Q: The target is a DUF1772 domain-containing protein from an unclassified Hypoxylon.

Target sequence: MSTHAPTPVPSTLRAVQATSIALLTTTAGLSASTSIFVVPRLMELQPRTLTSQFVRAIQSAHRLLVVPLVLPGFLNAYLAYRLPAKARLYALAAVLTFSNLPWTRAVMMPLNRKMERLNADPDGSENAHEVADKWATRNLYRGVVTFVAGCIGLYAALT

Starting minibinder: NDDGDGDGDDDEFYRFMDKLVVIGINMMPIIGAALYKKANPDYADEAEAIIQAAIAGIIEAINS

A: All structures and outcomes here are computed predictions, not laboratory measurements.

Q: Does p.Asp10Glu + p.Asp18Glu + p.Met27Arg in the binder favour or disfavour binding?

A: It strongly disfavours predicted binding. Originally, Asp10 and Asp18 form salt bridges with target Arg63 and Arg105, and Met27 lies against target Phe74 and Phe98. The mutant cannot be placed reliably. Glutamate keeps both negative charges, so arginine in a nonpolar patch is the likeliest problem, though no change is isolated.

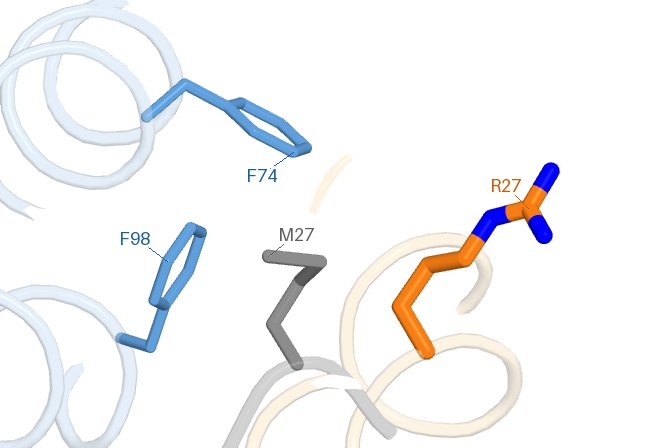
Overlay of p.Met27Arg near target Phe74 and Phe98, with the old side chain gray, the new orange and target residues blue. In every panel, a dashed line is a polar contact in that particular model; the discussion ignores those that don't recur across predictions.

Q: Would you call p.Phe13Val + p.Ile25Thr + p.Met27Arg a stronger or weaker binder?

A: Much weaker, as modelled. In the incumbent, Phe13 meets target Arg63 and Val67, and Ile25 meets target Pro102. Both lose nonpolar bulk while Arg27 again introduces a charge. With no dependable arrangement emerging, the blame cannot be divided.

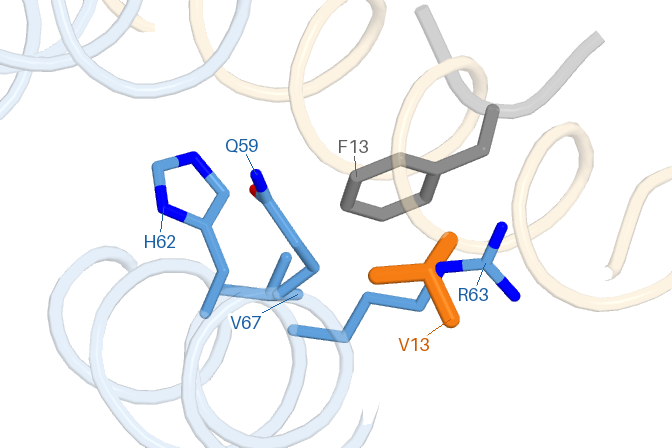
Overlay of p.Phe13Val near target Arg63 and Val67.

Q: Would p.Met17Val lose grip on the target?

A: Yes, its predicted grip loosens. Met17 reaches target Val66 and Thr104, whereas valine touches target Met109 instead. Binder Phe13 also shifts from target Val67 to Val66. A short, branched side chain probably underfills this space.

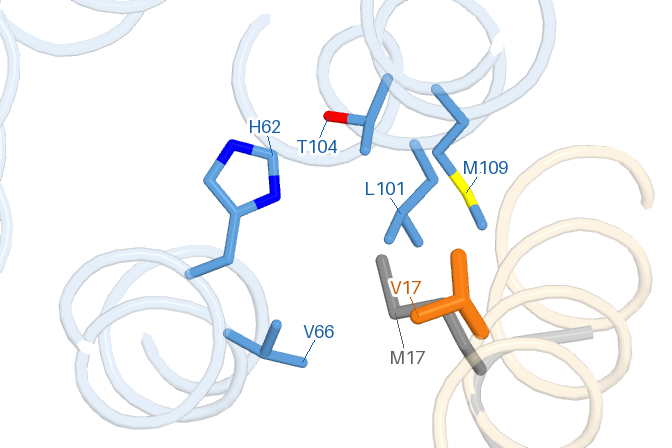
The p.Met17Val change near target Val66, Thr104 and Met109.

Q: What is your estimate for p.Asp10Glu + p.Met27Phe: does it strengthen, weaken or preserve binding?

A: It weakens binding greatly, by this prediction. It is unclear whether the bridge to target Arg63 or the packing against target Phe74 and Phe98 survives. A rigid ring may fit less easily than flexible methionine, but the longer acid could also matter.

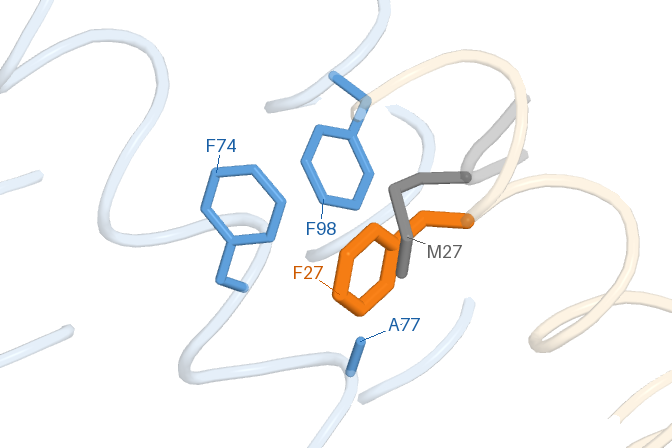
The p.Met27Phe change near target Phe74, Ala77 and Phe98.

Q: Would p.Ile31Trp bind better or worse than the incumbent?

A: Far worse, as computed. Ile31 nestles among target Ala77, Ala91, Val95 and Phe98, and the mutant finds no convincing fit. Tryptophan is probably too large for this nonpolar hollow.

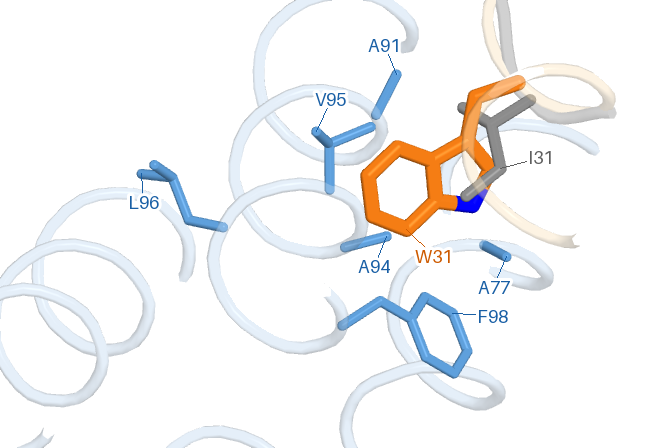
Overlay of p.Ile31Trp near target Ala77, Ala91, Val95 and Phe98.

Q: Is binding favoured or disfavoured by p.Phe13Tyr + p.Leu20Asn + p.Ile25Glu?

A: Heavily disfavoured, in the prediction. Phe13 normally rests on target Arg63 and Val67, Leu20 on target Val67 and Val70, and Ile25 on target Pro102. Every replacement is more polar, plausibly making this face costlier to bury, but the mutant's placement is too uncertain to tell.

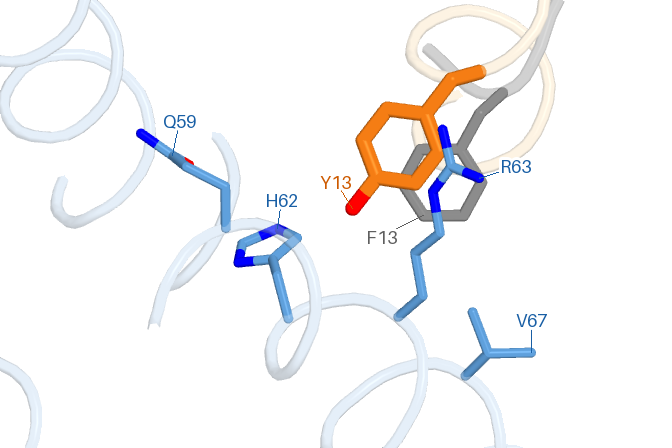
Overlay of p.Phe13Tyr near target Arg63 and Val67.

Q: Does p.Leu20Tyr + p.Met27Leu make a stronger or weaker binder?

A: A far weaker one is predicted. Tyrosine adds bulk where Leu20 meets target Val67 and Val70, and leucine adds a branch where Met27 meets target Phe74 and Phe98. Either shape might fit poorly; there is no trustworthy complex to show which.

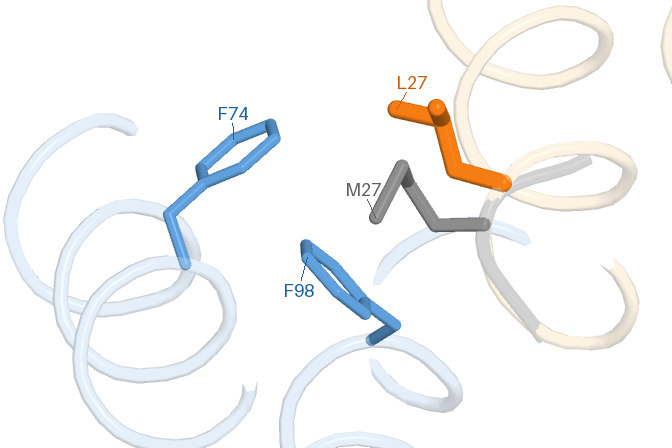
The p.Met27Leu change near target Phe74 and Phe98.

Q: Would the grip loosen with p.Leu35Met + p.Ala54Gly?

A: No, the modelled grip tightens, and this mutant becomes the incumbent. Met35 keeps leucine's contacts with target Arg88 and Ala91 and also reaches Ala87. Binder position 54, on the second helix, has no consistent target contact either way. Methionine's reach is the likelier explanation, although the changes come together.

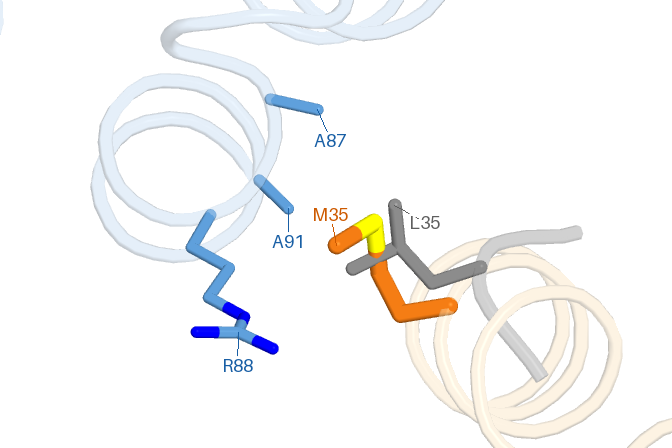
The p.Leu35Met change near target Ala87, Arg88 and Ala91.

Q: Do you expect p.Asp18Gln + p.Val21Met to strengthen, weaken or preserve binding?

A: It is expected to weaken binding sharply. Glutamine removes the charge that pairs with target Arg105, while methionine may crowd the spot where Val21 meets target Leu101 and Arg105. Either could explain why no clear binding arrangement appears.

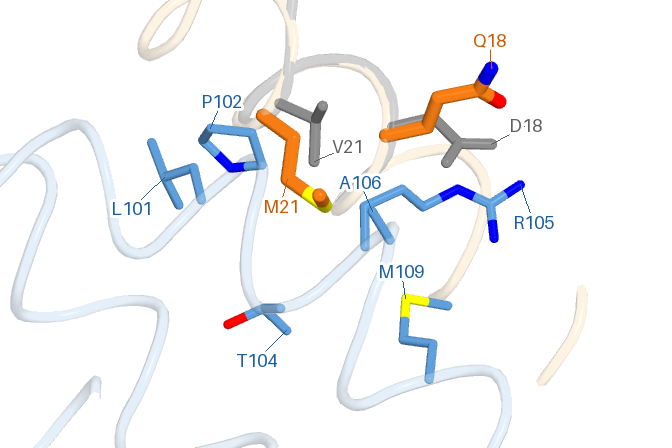
Overlay of p.Asp18Gln + p.Val21Met near target Leu101 and Arg105.

Q: Is p.Asp18Pro better or worse than the incumbent?

A: Far worse in predicted binding. Proline cannot form aspartate's salt bridge with target Arg105, and it lacks the backbone hydrogen that a helix uses for hydrogen bonding. The mutant has no reliable placement, and both effects may contribute.

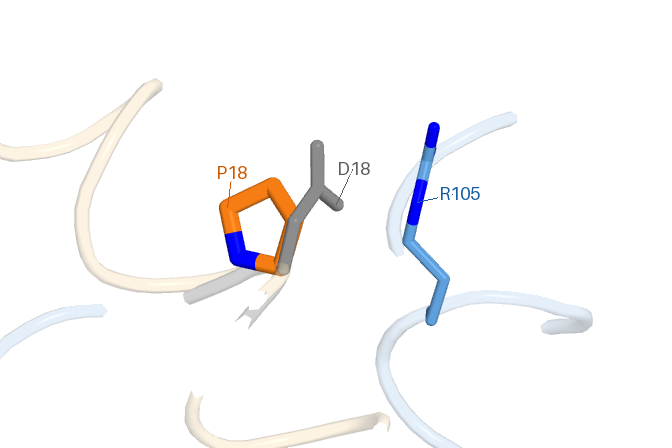
Overlay of p.Asp18Pro near target Arg105.

Q: Does p.Phe13Leu favour or disfavour binding?

A: It disfavours binding, as modelled. Phenylalanine spans target Arg63 and Val67, while leucine retains only Arg63. The ring's breadth seems to matter, beyond simply being hydrophobic.

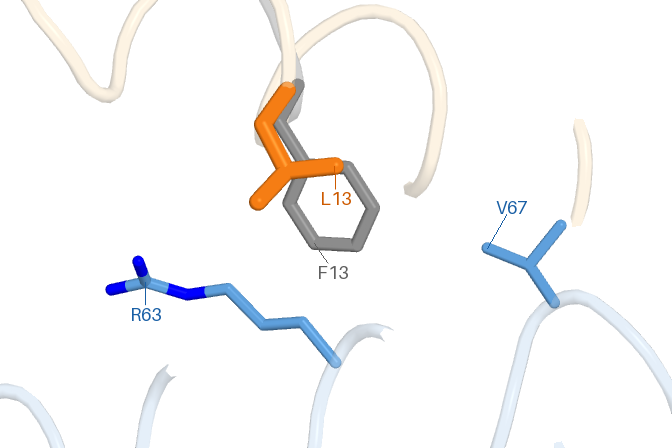
The p.Phe13Leu change near target Arg63 and Val67.

Q: Would p.Asp5Gly + p.Tyr36Phe be stronger or weaker?

A: Much weaker, by prediction. Neither binder position, 5 in a loop or 36 in the first helix, holds a steady target contact before or after. Elsewhere, Phe13 loses target Val67 and Ile31 loses target Ala94, but the contacts do not readily explain so large a drop.

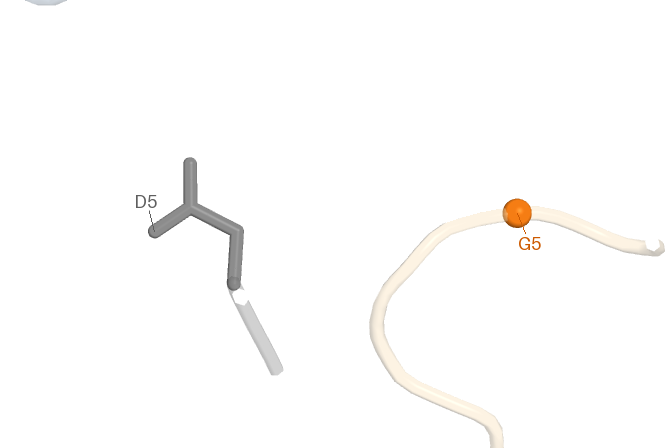
Overlay of p.Asp5Gly, with no target residue close enough to draw.

Q: Would p.Met17Phe lose grip?

A: No, its computed grip tightens, and the change is carried forward. The incumbent's Met17 touches target Val66; phenylalanine keeps that contact and adds target Leu101, Thr104 and Met109. The ring appears to fill a roomy, largely nonpolar site, consistent with the smaller valine faring worse.

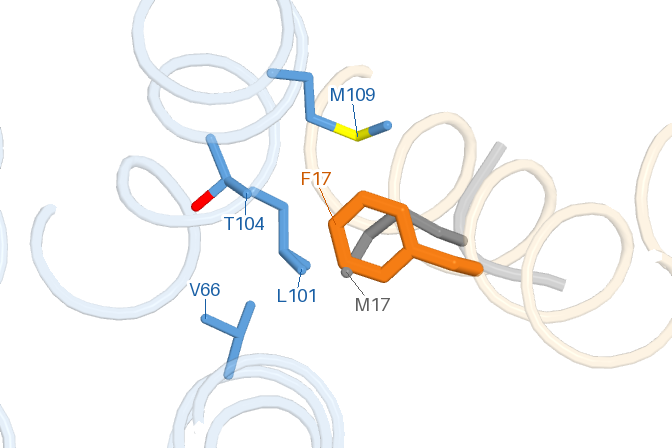
The p.Met17Phe change near target Val66, Leu101, Thr104 and Met109.

Q: By your estimate, does p.Asp11Glu + p.Pro29Ile + p.Gly32Leu strengthen, weaken or preserve binding?

A: It strengthens predicted binding, and all three changes join the incumbent. Leu32 reaches target Val95, where glycine has no lasting contact; positions 11 and 29 remain without one. Phe17 gains target Arg105, Phe13 trades target Val67 for Val66, and Leu20 loses target Val67 and Val70. Besides adding packing, replacing proline and glycine may steady the helix, but no single change can take the credit.

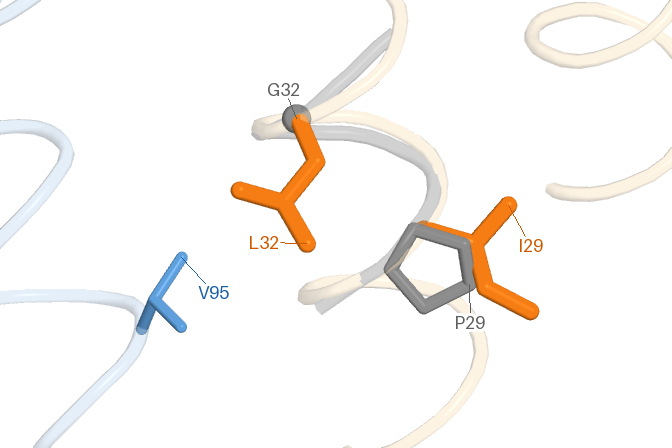
The p.Pro29Ile + p.Gly32Leu changes, shown with target Val95.

Q: Would p.Asp5Gly alone bind better or worse than the incumbent?

A: Neither; it is predicted to be about the same, so the incumbent stays. This loop position makes no stable target contact with either residue. That points to p.Tyr36Phe, or the combination, in the earlier loss, although the surrounding design now differs.

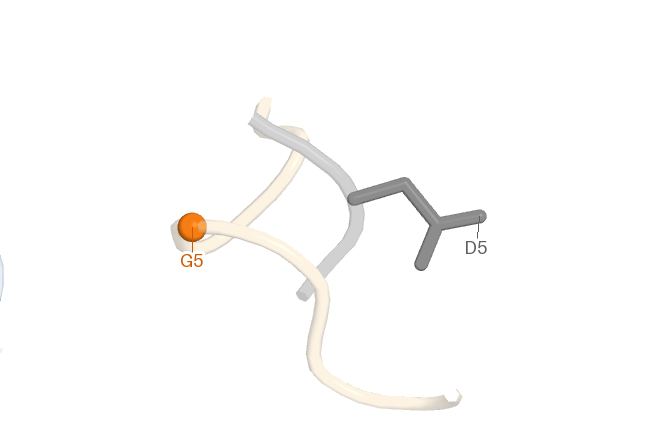
Overlay of p.Asp5Gly, with no target residue near enough to show.

Q: Is p.Asp18Tyr + p.Ile23Tyr + p.Leu32Met a stronger or weaker binder?

A: Far weaker, as computed. In the incumbent, Asp18 pairs with target Arg105, Ile23 leans on target Phe74, and Leu32 on target Val95. The mutant's contacts are unresolved. Losing the acid is a plausible cause, as is crowding by either tyrosine.

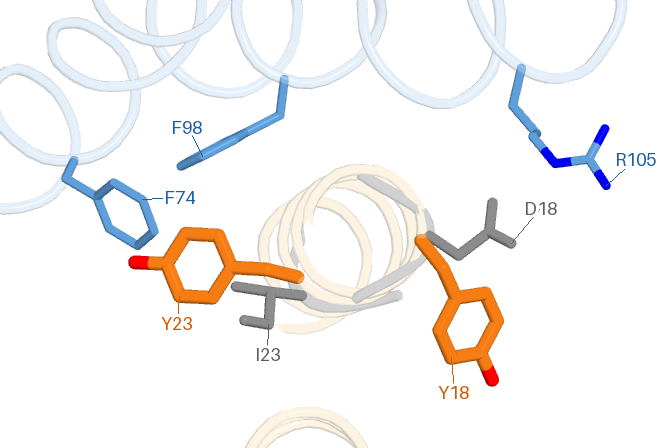
Overlay of p.Asp18Tyr + p.Ile23Tyr near target Phe74, Phe98 and Arg105.

Q: Would p.Phe13Val + p.Tyr14Met + p.Asp18Ser lose grip?

A: Yes, its modelled grip loosens greatly. It gives up Phe13's ring against target His62, Arg63 and Val66, Tyr14's ring against target Met109, and Asp18's charge beside target Arg105. No credible complex emerges, and any of these losses could contribute.

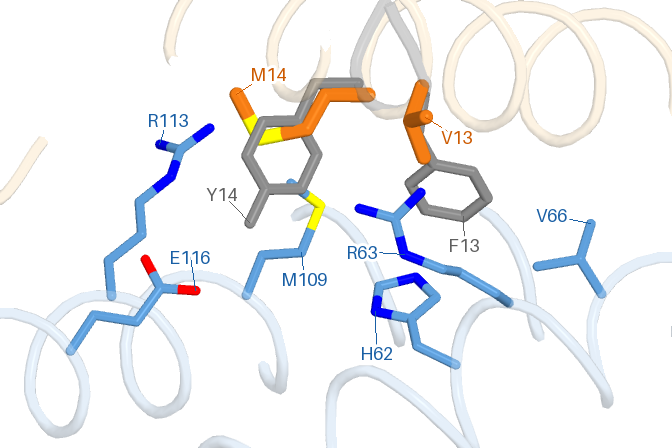
Overlay of p.Phe13Val + p.Tyr14Met near target His62, Arg63, Val66 and Met109.

Q: Which design is best overall?

A: The one carrying p.Asp11Glu + p.Met17Phe + p.Pro29Ile + p.Gly32Leu + p.Leu35Met + p.Ala54Gly. It is predicted to bind far better than the start, with a confidently modelled interface.

Final sequence: NDDGDGDGDDEEFYRFFDKLVVIGINMMIIILAAMYKKANPDYADEAEAIIQAGIAGIIEAINS

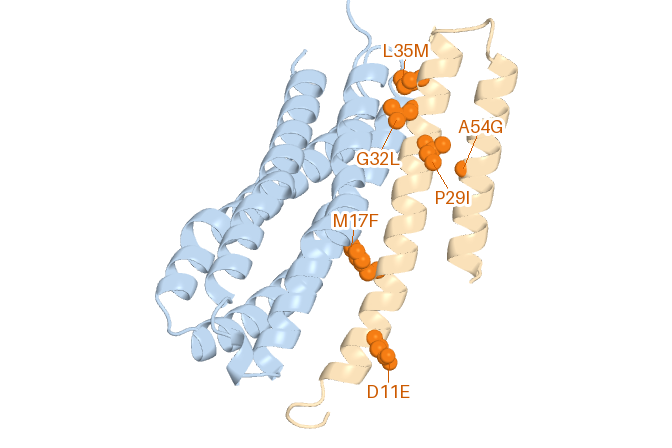
The final complex, with the target pale blue, the binder pale orange and side chains that differ from the start as orange spheres.

Q: What does this target want from a binder?

A: The predictions favour a helix with a long hydrophobic face and acids at 10 and 18, paired with target Arg63 and Arg105. They favour phenylalanine at 13, against target His62, Arg63 and Val66, and at 17, among target Val66, Leu101, Thr104, Arg105 and Met109. Binder Tyr14, Val21, Ile23 and Ile25 extend that face.

Further along, the preferred design uses nonaromatic hydrophobic side chains: Met27, Met28 and Ile31 around target Phe98, Leu32 on target Val95, and Met35 reaching target Ala87, Arg88 and Ala91.

The predictions argue against smaller side chains at binder positions 13 and 17, tryptophan at 31 and proline at 18. Other replacements of Asp18, replacements of Met27 or Tyr36, and added polarity on the hydrophobic face also look risky, though that evidence comes only from combined changes.